# Designing a nanobody against an acidobacterial DUF4177 protein

The target is a DUF4177 domain-containing protein from Acidobacteriota, possibly a single domain of it.

Target sequence: MQFEYLVCQTQYSRVTFANGEWQGSVPLNAGDSQAALDSCPQVWDYLNQAGRAGWQLITAAHATITNEGQTSQVSYQLFLRRERMSDTSF

Starting nanobody, numbered sequentially along the chain: QVQLQESGGGLVQPGGSLRLSCAASGSVFSIFGSGWYRQPPGKQREWVATIPSSGKIYYADSVKGRFAISRDNAKNTVYLQMNDLKPEDTAVYYCNATIVPGGSWGQGTQVTVSS

Here is the predicted structure of the unmutated complex.
């Protein structure tokens, strides 16, 4: 049995990256970082759709971001897995 | 798996209008947002407009006030209404859909704005 993995990053309630790929429908280089963030899916919507595609949330790891020197931003990594369809087990 | 097909491209004079369509099929319920990109001759692909499945619509500065993105959920189709077209709008236009975990792209439709 083989698994594949999906590792997501979040910012606030939004999924921003999945396996290193930007998840917003407005690109990061569009010149409006707030629009880019707002175009990312909400975590609950993302997880529900991932579940419909066979992904299972394994764990979350919290991270604190202090980039602007004042306010910590809470960010998570979400670790999901699913069985590969070519696996012959069961 | 989402398949996207653009249509509606063509040749138009400066100041003219065109409406592009992007029909989605397959797992369309998995789409979080859709957008239009364009690739001008000899240039890199650039973002044009975004319509998320919920939330605000966004436009690139170069098209604001001239282009309008919209969606018909019953037909699983996203549109780009292009008004007041200029020669610099000449490009292959691609639609894009964001899904879990990646994205899907159409094959593109040519728009040519020329006298």
């Amino acid at each position: 049995m083989q698994f594949e993995y999906l590792v997501c990053q979040t910012q606030y309630s939004r999924v921003t990256f999945a396996n290193g790929e930007w998840q917003g429908s407005v690109p990061l280089n569009a010149g409006d970082s707030q629009a880019a963030l707002d175009s990312c899916p909400q975590v609950w919507d993302y997880l529900n759709q991932a579940g419909r595609a066979g992904w299972q949330l394994i764990t979350a790891a919290h991270a604190t971001i202090t980039n602007e020197g004042q306010t910590s931003q809470v960010s998570y990594q979400l670790f999901l897995r699913r069985e590969r369809m070519s696996d012959t087990s069961f | 798996q989402v398949q996207l097909q653009e249509s509606g491209g063509g040749l138009v004079q400066p100041g003219g209008s065109l409406r592009l369509s992007c029909a989605a099929s397959g797992s369309v319920f998995s789409i979080f947002g859709s957008g239009w990109y364009r690739q001008p001759p000899g240039k890199q692909r650039e973002w044009v407009a975004t319509i998320p499945s919920s939330g605000k619509i966004y436009y690139a500065d170069s098209v604001k006030g001239r282009f309008a993105i919209s969606r018909d959920n019953a037909k699983n189709t996203v549109y780009l209404q292009m008004n007041d077209l200029k020669p610099e709008d000449t490009a292959v236009y691609y639609c894009n859909a964001t899904i879990v975990p990646g994205g899907s792209w159409g094959q593109g439709t040519q728009v040519t704005v020329s006298s």

All structures and binding changes described here are computational predictions rather than experimental observations.

## CDR3 and the target's Gln23 and Tyr46

With p.Pro101Leu in CDR3, the first candidate is a far better predicted binder than the start. Proline rests against target Leu6 and forms a backbone hydrogen bond to Gln23. Leucine keeps these, reaches target Ala18, Asn19 and Trp55, and adds a backbone bond to Tyr46. Either the wider nonpolar contact or the backbone NH that proline lacks could account for the gain. This becomes the best design so far.

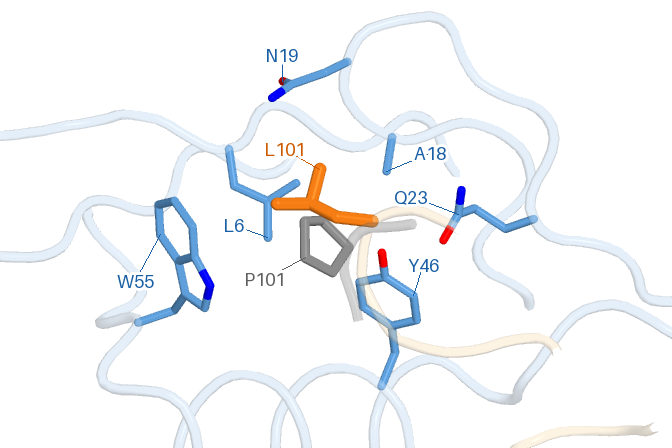
p.Pro101Leu beside target Leu6, Gln23, Tyr46 and Trp55, with the old side chain gray, the new one orange and target residues blue. Only one of the repeated predictions is pictured each time, with dashes for its possible hydrogen bonds; the discussion ignores those that don't recur across predictions.

The CDR3 swap p.Thr98Ile leaves predicted affinity essentially unchanged. Threonine only grazes the target's Gln23–Ser25 loop, whereas isoleucine sits against Ser25, but binder Leu101 loses its hydrogen bond to Gln23. The changes may cancel, and threonine stays.

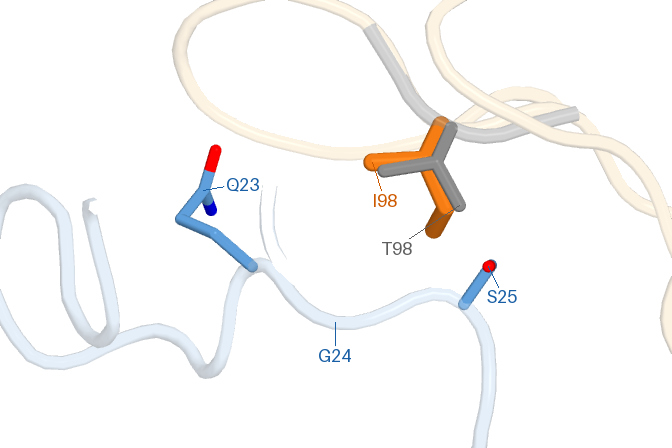
p.Thr98Ile with target Gln23, Gly24 and Ser25.

Predicted affinity decreases sharply with p.Val100Asp, also in CDR3. Valine nestles against Tyr46, Gln49 and Ala50 on a target helix, while the aspartate variant cannot be placed reliably. Burying a charge against this largely nonpolar patch is probably costly, and valine remains.

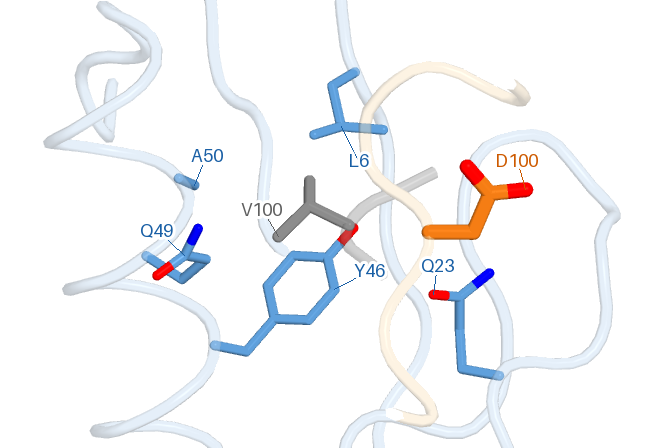
p.Val100Asp with target Tyr46, Gln49 and Ala50.

## CDR1 and its neighbors along the helix and loop

The CDR1 swap p.Phe32Pro gives a much poorer predicted binder. The phenylalanine ring covers target Pro41, Asp45, Tyr46 and Gln49, and with proline no dependable binding mode emerges. Proline probably falls short of that surface and may also distort CDR1, so the swap is dropped.

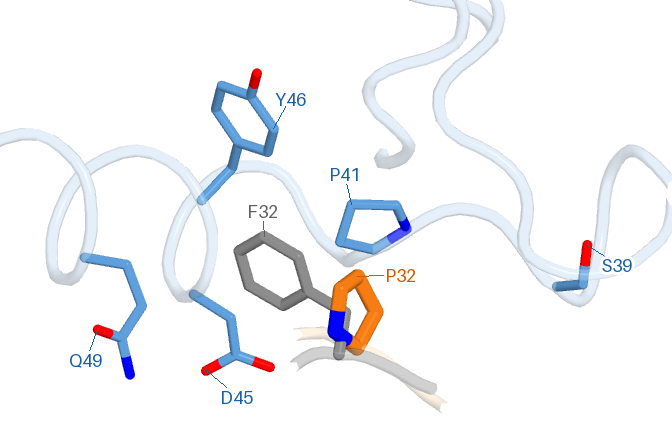
p.Phe32Pro laid onto the earlier design's pose, with target Pro41, Asp45, Tyr46 and Gln49.

For p.Gly33Leu/p.Thr50Phe/p.Tyr58Asp/p.Gly102Ser, spanning all three CDRs, predicted affinity decreases greatly. In the best design so far, Thr50 hydrogen-bonds to the backbone of target Ser25, Tyr58 lies against target Val26 and Ala35, and the glycines skim the target loop. The variant's position is uncertain. Removing a hydroxyl, adding bulk and putting a charge by nonpolar residues could each hurt, and none of the swaps is kept.

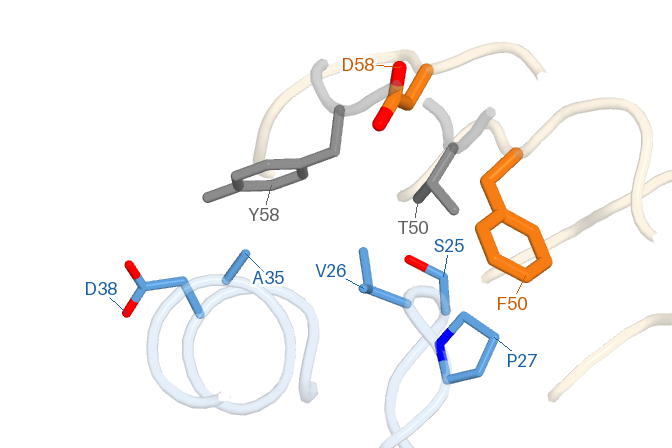
p.Thr50Phe and p.Tyr58Asp with target Ser25, Val26, Ala35 and Asp38.

Back in CDR1, p.Phe32His is a poorer predicted binder. Histidine keeps the contact with target Pro41 and hydrogen-bonds to the Gln23 backbone, but leaves Asp45, Tyr46 and Gln49. Binder Phe29 and Leu101 also lose their backbone bonds to target Gln49 and Gln23, respectively. The smaller, polar ring apparently cannot make up for the lost helix coverage, so phenylalanine stays.

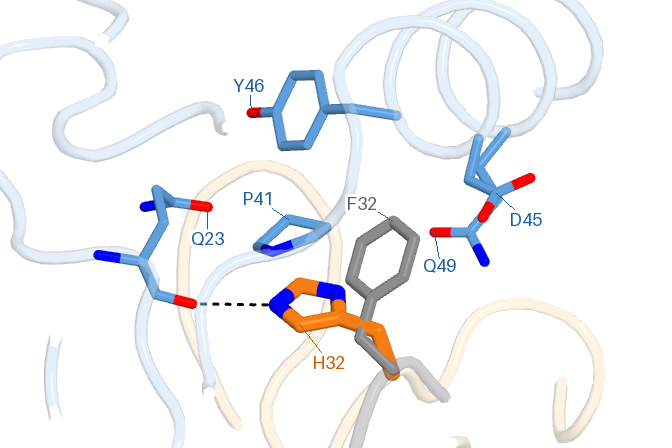
p.Phe32His with target Gln23, Pro41, Tyr46 and Gln49.

The candidate p.Phe29Tyr/p.Phe32Met/p.Tyr58Arg/p.Leu101Arg is a far poorer predicted binder and is set aside. It has no trustworthy placement, so its new contacts are unknown. The swaps remove the ring at binder position 32 and bring charges to the patches around target Val26 and Leu6, but their effects cannot be separated.

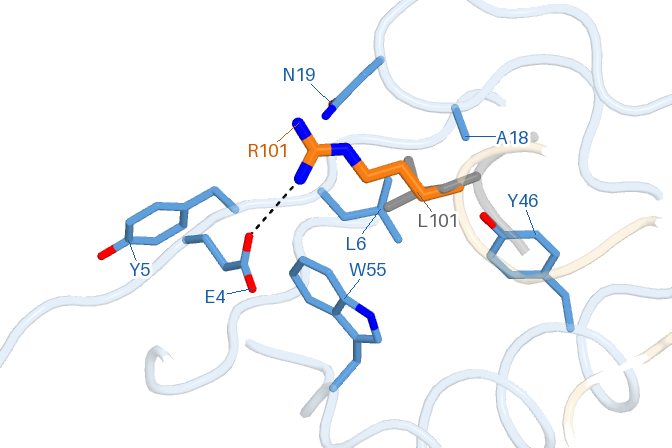
p.Leu101Arg with target Leu6, Ala18, Asn19, Tyr46 and Trp55.

## CDR2 and CDR3 around the target's Ser25

Predicted affinity decreases with p.Thr98Gly in CDR3. Threonine's light touch on the target loop disappears, as does binder Leu101's hydrogen bond to Gln23. Isoleucine loses the same bond without a penalty, so the likelier cause is the missing side chain, which may fill space or steady CDR3. Threonine is retained.

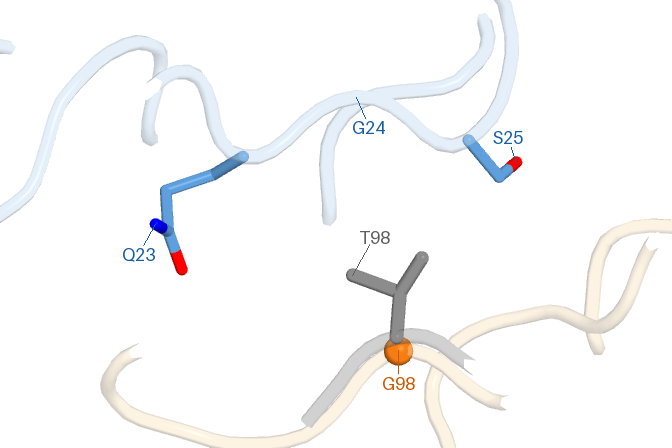
p.Thr98Gly with target Gln23, Gly24 and Ser25.

With p.Pro52Leu in CDR2, predicted affinity increases. Proline merely brushes target Ser25, while the longer leucine reaches helical Ser39, and binder Thr98 gains a hydrogen bond to Ser25. Better filling of the space between loop and helix is a plausible reason. This is now the best design so far.

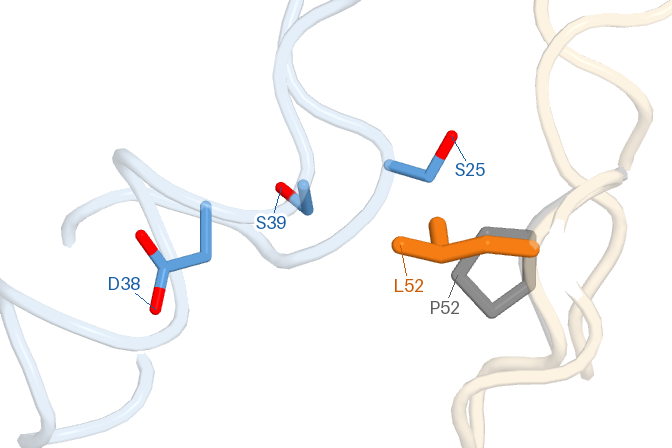
p.Pro52Leu with target Ser25, Asp38 and Ser39.

The combination p.Ser34Thr/p.Tyr58Phe/p.Leu101Gly/p.Gly102Val is a better predicted binder and becomes the best design so far. In CDR2, Phe58 keeps target Val26 and Ala35 and adds Asp38. In CDR3, Val102 meets target Glu21, while Gly101 gives up leucine's side-chain contacts but preserves the backbone bonds to Gln23 and Tyr46. Position 34 in CDR1 has no lasting target contact before or after.

Elsewhere, binder Lys56 forms a salt bridge with target Asp38, framework Tyr37 meets target Pro27, and binder Phe32 leaves target Asp45. No single swap can be credited, but the result suggests that the backbone at position 101 may matter more than its side chain.

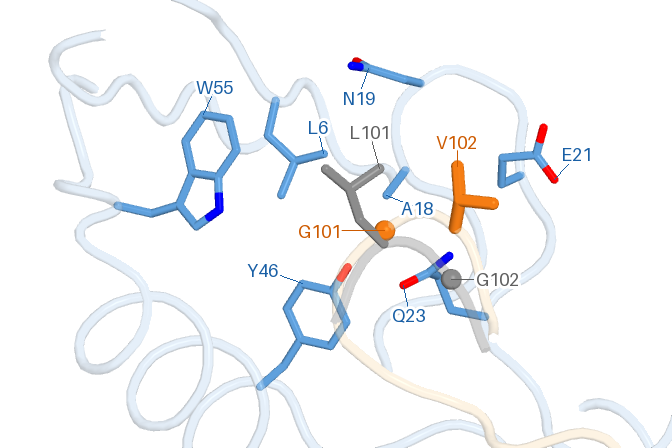
p.Leu101Gly and p.Gly102Val with target Leu6, Glu21, Gln23, Tyr46 and Trp55.

## The helix face and Gly33 of CDR1

Predicted affinity decreases steeply for p.Phe32Leu/p.Thr50Tyr/p.Ile99Leu/p.Val100Ile, and the candidate is discarded. No reliable complex is modelled. The swaps reshape both binder side chains that bear on target Tyr46 and Gln49, and put a large ring where Thr50 bonds to the target loop. Any of these might spoil the fit, whereas Ile99 in CDR3 hardly reaches the target.

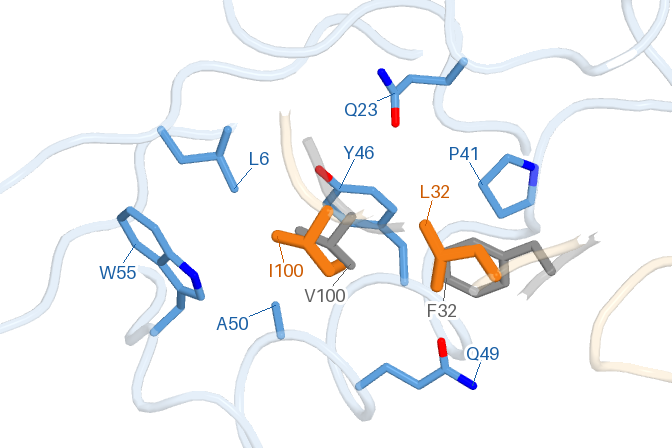
p.Val100Ile and p.Phe32Leu with target Pro41, Tyr46, Gln49 and Ala50.

On its own, p.Gly33Arg in CDR1 makes a much poorer predicted binder. Glycine lies just within reach of target Ser25, and the arginine variant finds no convincing binding position. There may be too little room for a side chain, or CDR1 may need glycine's backbone freedom. Glycine stays.

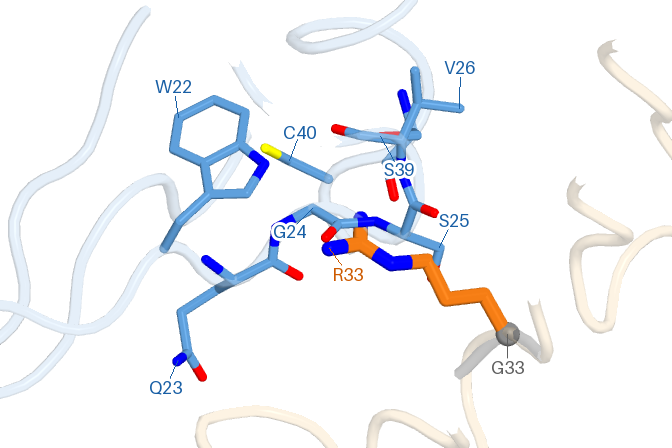
p.Gly33Arg laid onto the earlier design's pose, with target Gln23, Gly24, Ser25 and Val26.

Predicted affinity holds about level with p.Phe29Leu, also in CDR1. Both residues hydrogen-bond to target Gln49 through the backbone, which probably explains why the ring is dispensable. With no clear gain, phenylalanine remains.

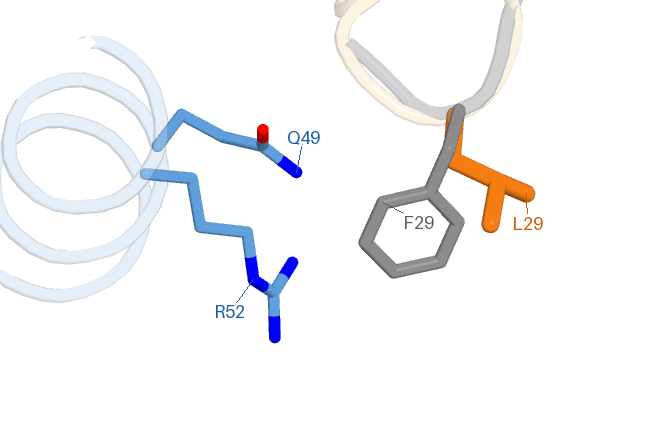
p.Phe29Leu with target Gln49 and Arg52.

The candidate p.Phe32Ile/p.Phe58Leu/p.Val100Met/p.Gly101Ser is a far poorer predicted binder and is not adopted. Its docking is too uncertain to read. It removes the rings facing target Pro41 and Val26 and enlarges the CDR3 residues beside target Tyr46. Keeping the first three positions hydrophobic is not sufficient here, though the responsible swap is unknown.

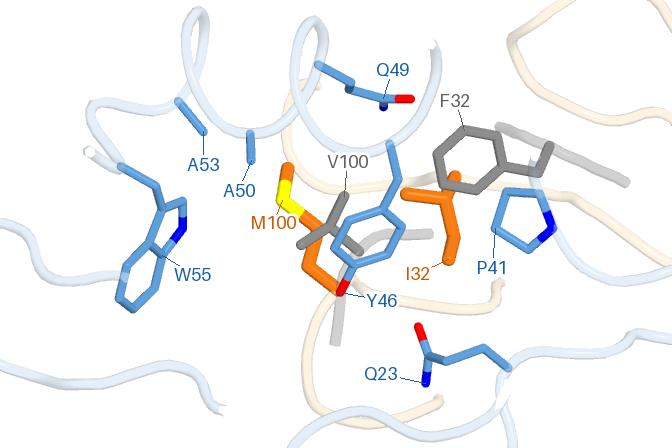
p.Val100Met and p.Phe32Ile with target Pro41, Tyr46, Gln49 and Ala50.

A large decrease in predicted affinity follows p.Phe29Leu/p.Phe32Ile/p.Gly33Tyr/p.Thr98Asn. Binder Ile32 still covers target Pro41, Tyr46 and Gln49, and the backbone bond to Gln49 passes from binder position 29 to Ile31. Tyr33 presses against target Gly24 and Ser25, while binder positions 50 and 98 lose their bonds to Ser25 and framework Tyr37 and Trp47 lose target Pro27 and Ala30, respectively. Tyrosine may be wedging the loop away, but this candidate does not isolate it. The swaps are dropped.

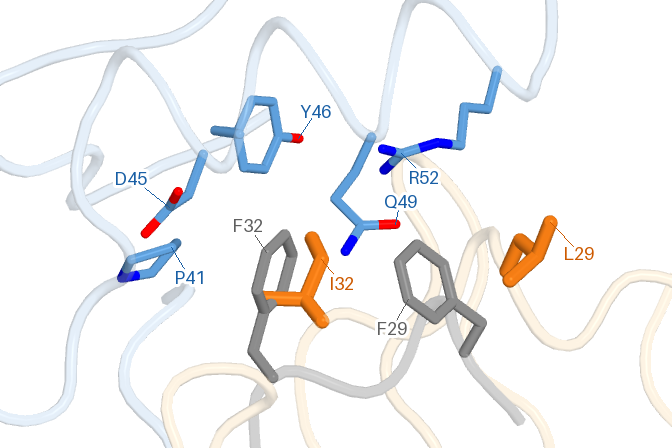
p.Phe32Ile and p.Phe29Leu with target Pro41, Tyr46, Gln49 and Arg52.

With p.Gly33Asp alone, predicted affinity decreases greatly. Aspartate gains a hydrogen bond to target Ser25, but binder Phe29 loses its bond to Gln49, and binder Phe32 leaves Pro41 and Tyr46. A side chain here seems to disturb how CDR1 sits on the target, consistent with the arginine result. Glycine is kept.

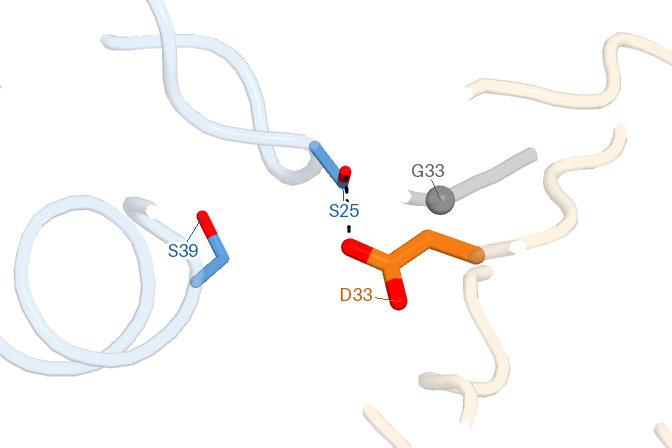
p.Gly33Asp with target Ser25 and Ser39.

## CDR3 and the surrounding aromatic contacts

The CDR3 swap p.Thr98Ser makes no appreciable difference to predicted affinity. Serine keeps the hydrogen bond to target Ser25 and gives up threonine's contact with Gln23. Together with the isoleucine and glycine results, this suggests that having a side chain matters more than its polarity. Threonine stays.

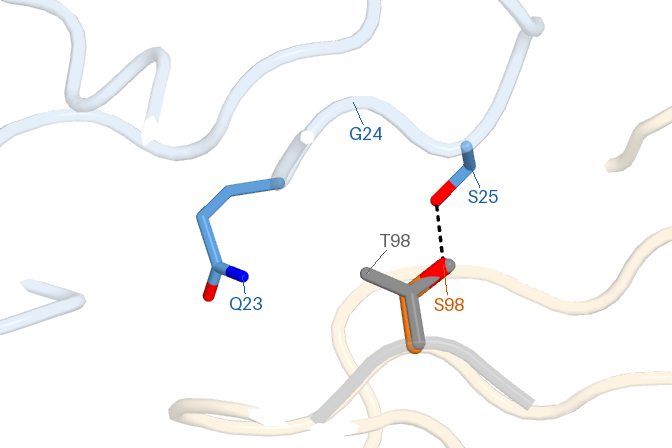
p.Thr98Ser with target Gln23, Gly24 and Ser25.

The combination p.Gly33Ser/p.Phe58Trp/p.Val100Ala/p.Gly101Leu is a much poorer predicted binder. Binder Ser33 hydrogen-bonds to target Ser25, Trp58 extends to Ser39, and Ala100 forms backbone bonds to Tyr46 and Gln49 but leaves Ala50. Leucine at binder position 101 now lies against target Tyr46, Ala50 and Trp55 without its earlier backbone bonds, and binder Phe32 loses Tyr46. The new contacts apparently do not compensate for this rearrangement. No one swap can be blamed, and none is kept.

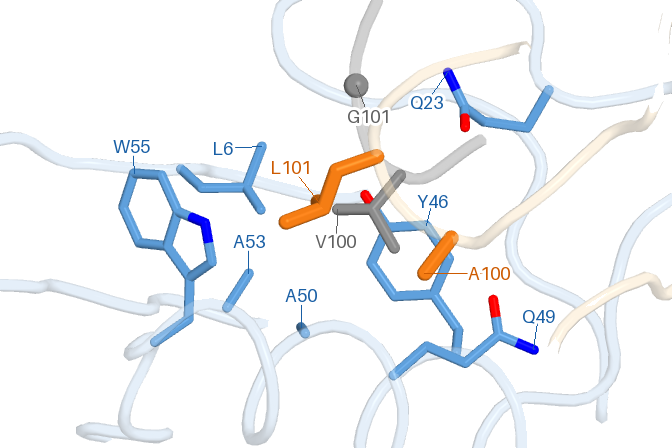
p.Val100Ala and p.Gly101Leu with target Tyr46, Gln49, Ala50 and Trp55.

For p.Phe32Tyr/p.Phe58Trp/p.Ile99Leu/p.Gly101His, predicted affinity decreases sharply. The nanobody shifts on the target: its Tyr32 retains only Pro41, and its His101 lacks the backbone bonds to Gln23 and Tyr46. Binder Trp58 reaches target Ser39 and Leu99 stays marginal, while the Asp38 salt bridge and the contacts with target Pro27 and Glu21 disappear. The larger side chains may together displace the binder, and they are not carried forward.

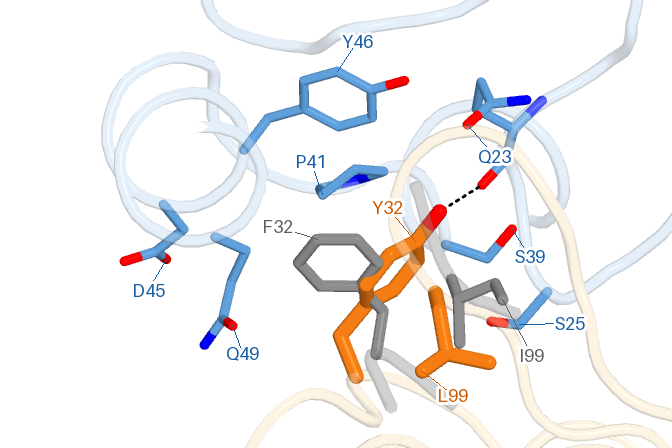
p.Phe32Tyr and p.Ile99Leu with target Gln23, Pro41, Tyr46 and Gln49.

## The resulting interface

The best design overall is p.Ser34Thr/p.Pro52Leu/p.Tyr58Phe/p.Pro101Gly/p.Gly102Val relative to the start. It is a far better predicted binder, with a confidently modelled interface.

Final sequence: QVQLQESGGGLVQPGGSLRLSCAASGSVFSIFGTGWYRQPPGKQREWVATILSSGKIFYADSVKGRFAISRDNAKNTVYLQMNDLKPEDTAVYYCNATIVGVGSWGQGTQVTVSS

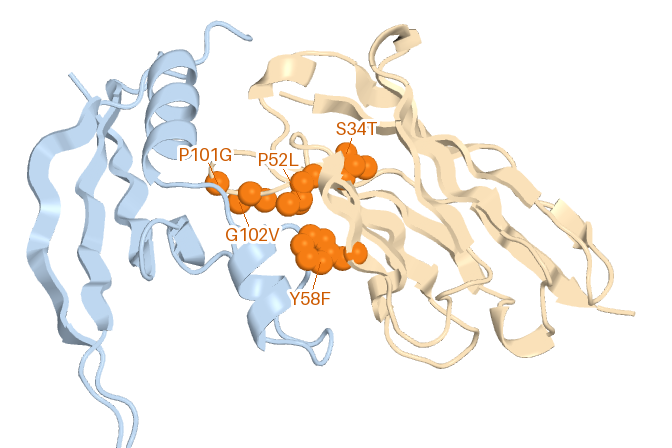
The final complex, with the target pale blue, the binder pale orange and the side chains that differ from the start shown as orange spheres.

Against the target's Tyr46–Ala50 helix face and nearby Pro41, the predictions favor nonpolar side chains of matching shape: phenylalanine at binder position 32 and valine at 100. They also favor a backbone at 101 that can hydrogen-bond to target Gln23 and Tyr46, as both leucine and glycine can. Position 29 bonds to target Gln49 through its backbone and accepts phenylalanine or leucine.

Along the target's Ser25 loop, the predictions favor glycine at binder position 33 and a side chain at 98, where threonine, serine and isoleucine all serve. Leucine at 52 is favored for reaching target Ser39. The favored design also has Thr50 bonding to the target loop, framework Tyr37 and Trp47 by target Pro27, Phe58 over Val26 and Ala35, Lys56 paired with Asp38, and Val102 against Glu21, though none of these is tested alone.

The predictions argue against aspartate at binder position 100, proline or histidine at 32, glycine at 98 and proline at 101. Every candidate that replaces Gly33 fares much worse, even when it gains a hydrogen bond. Large rings at 50 appear only in much poorer combinations, so they warrant caution on weaker evidence.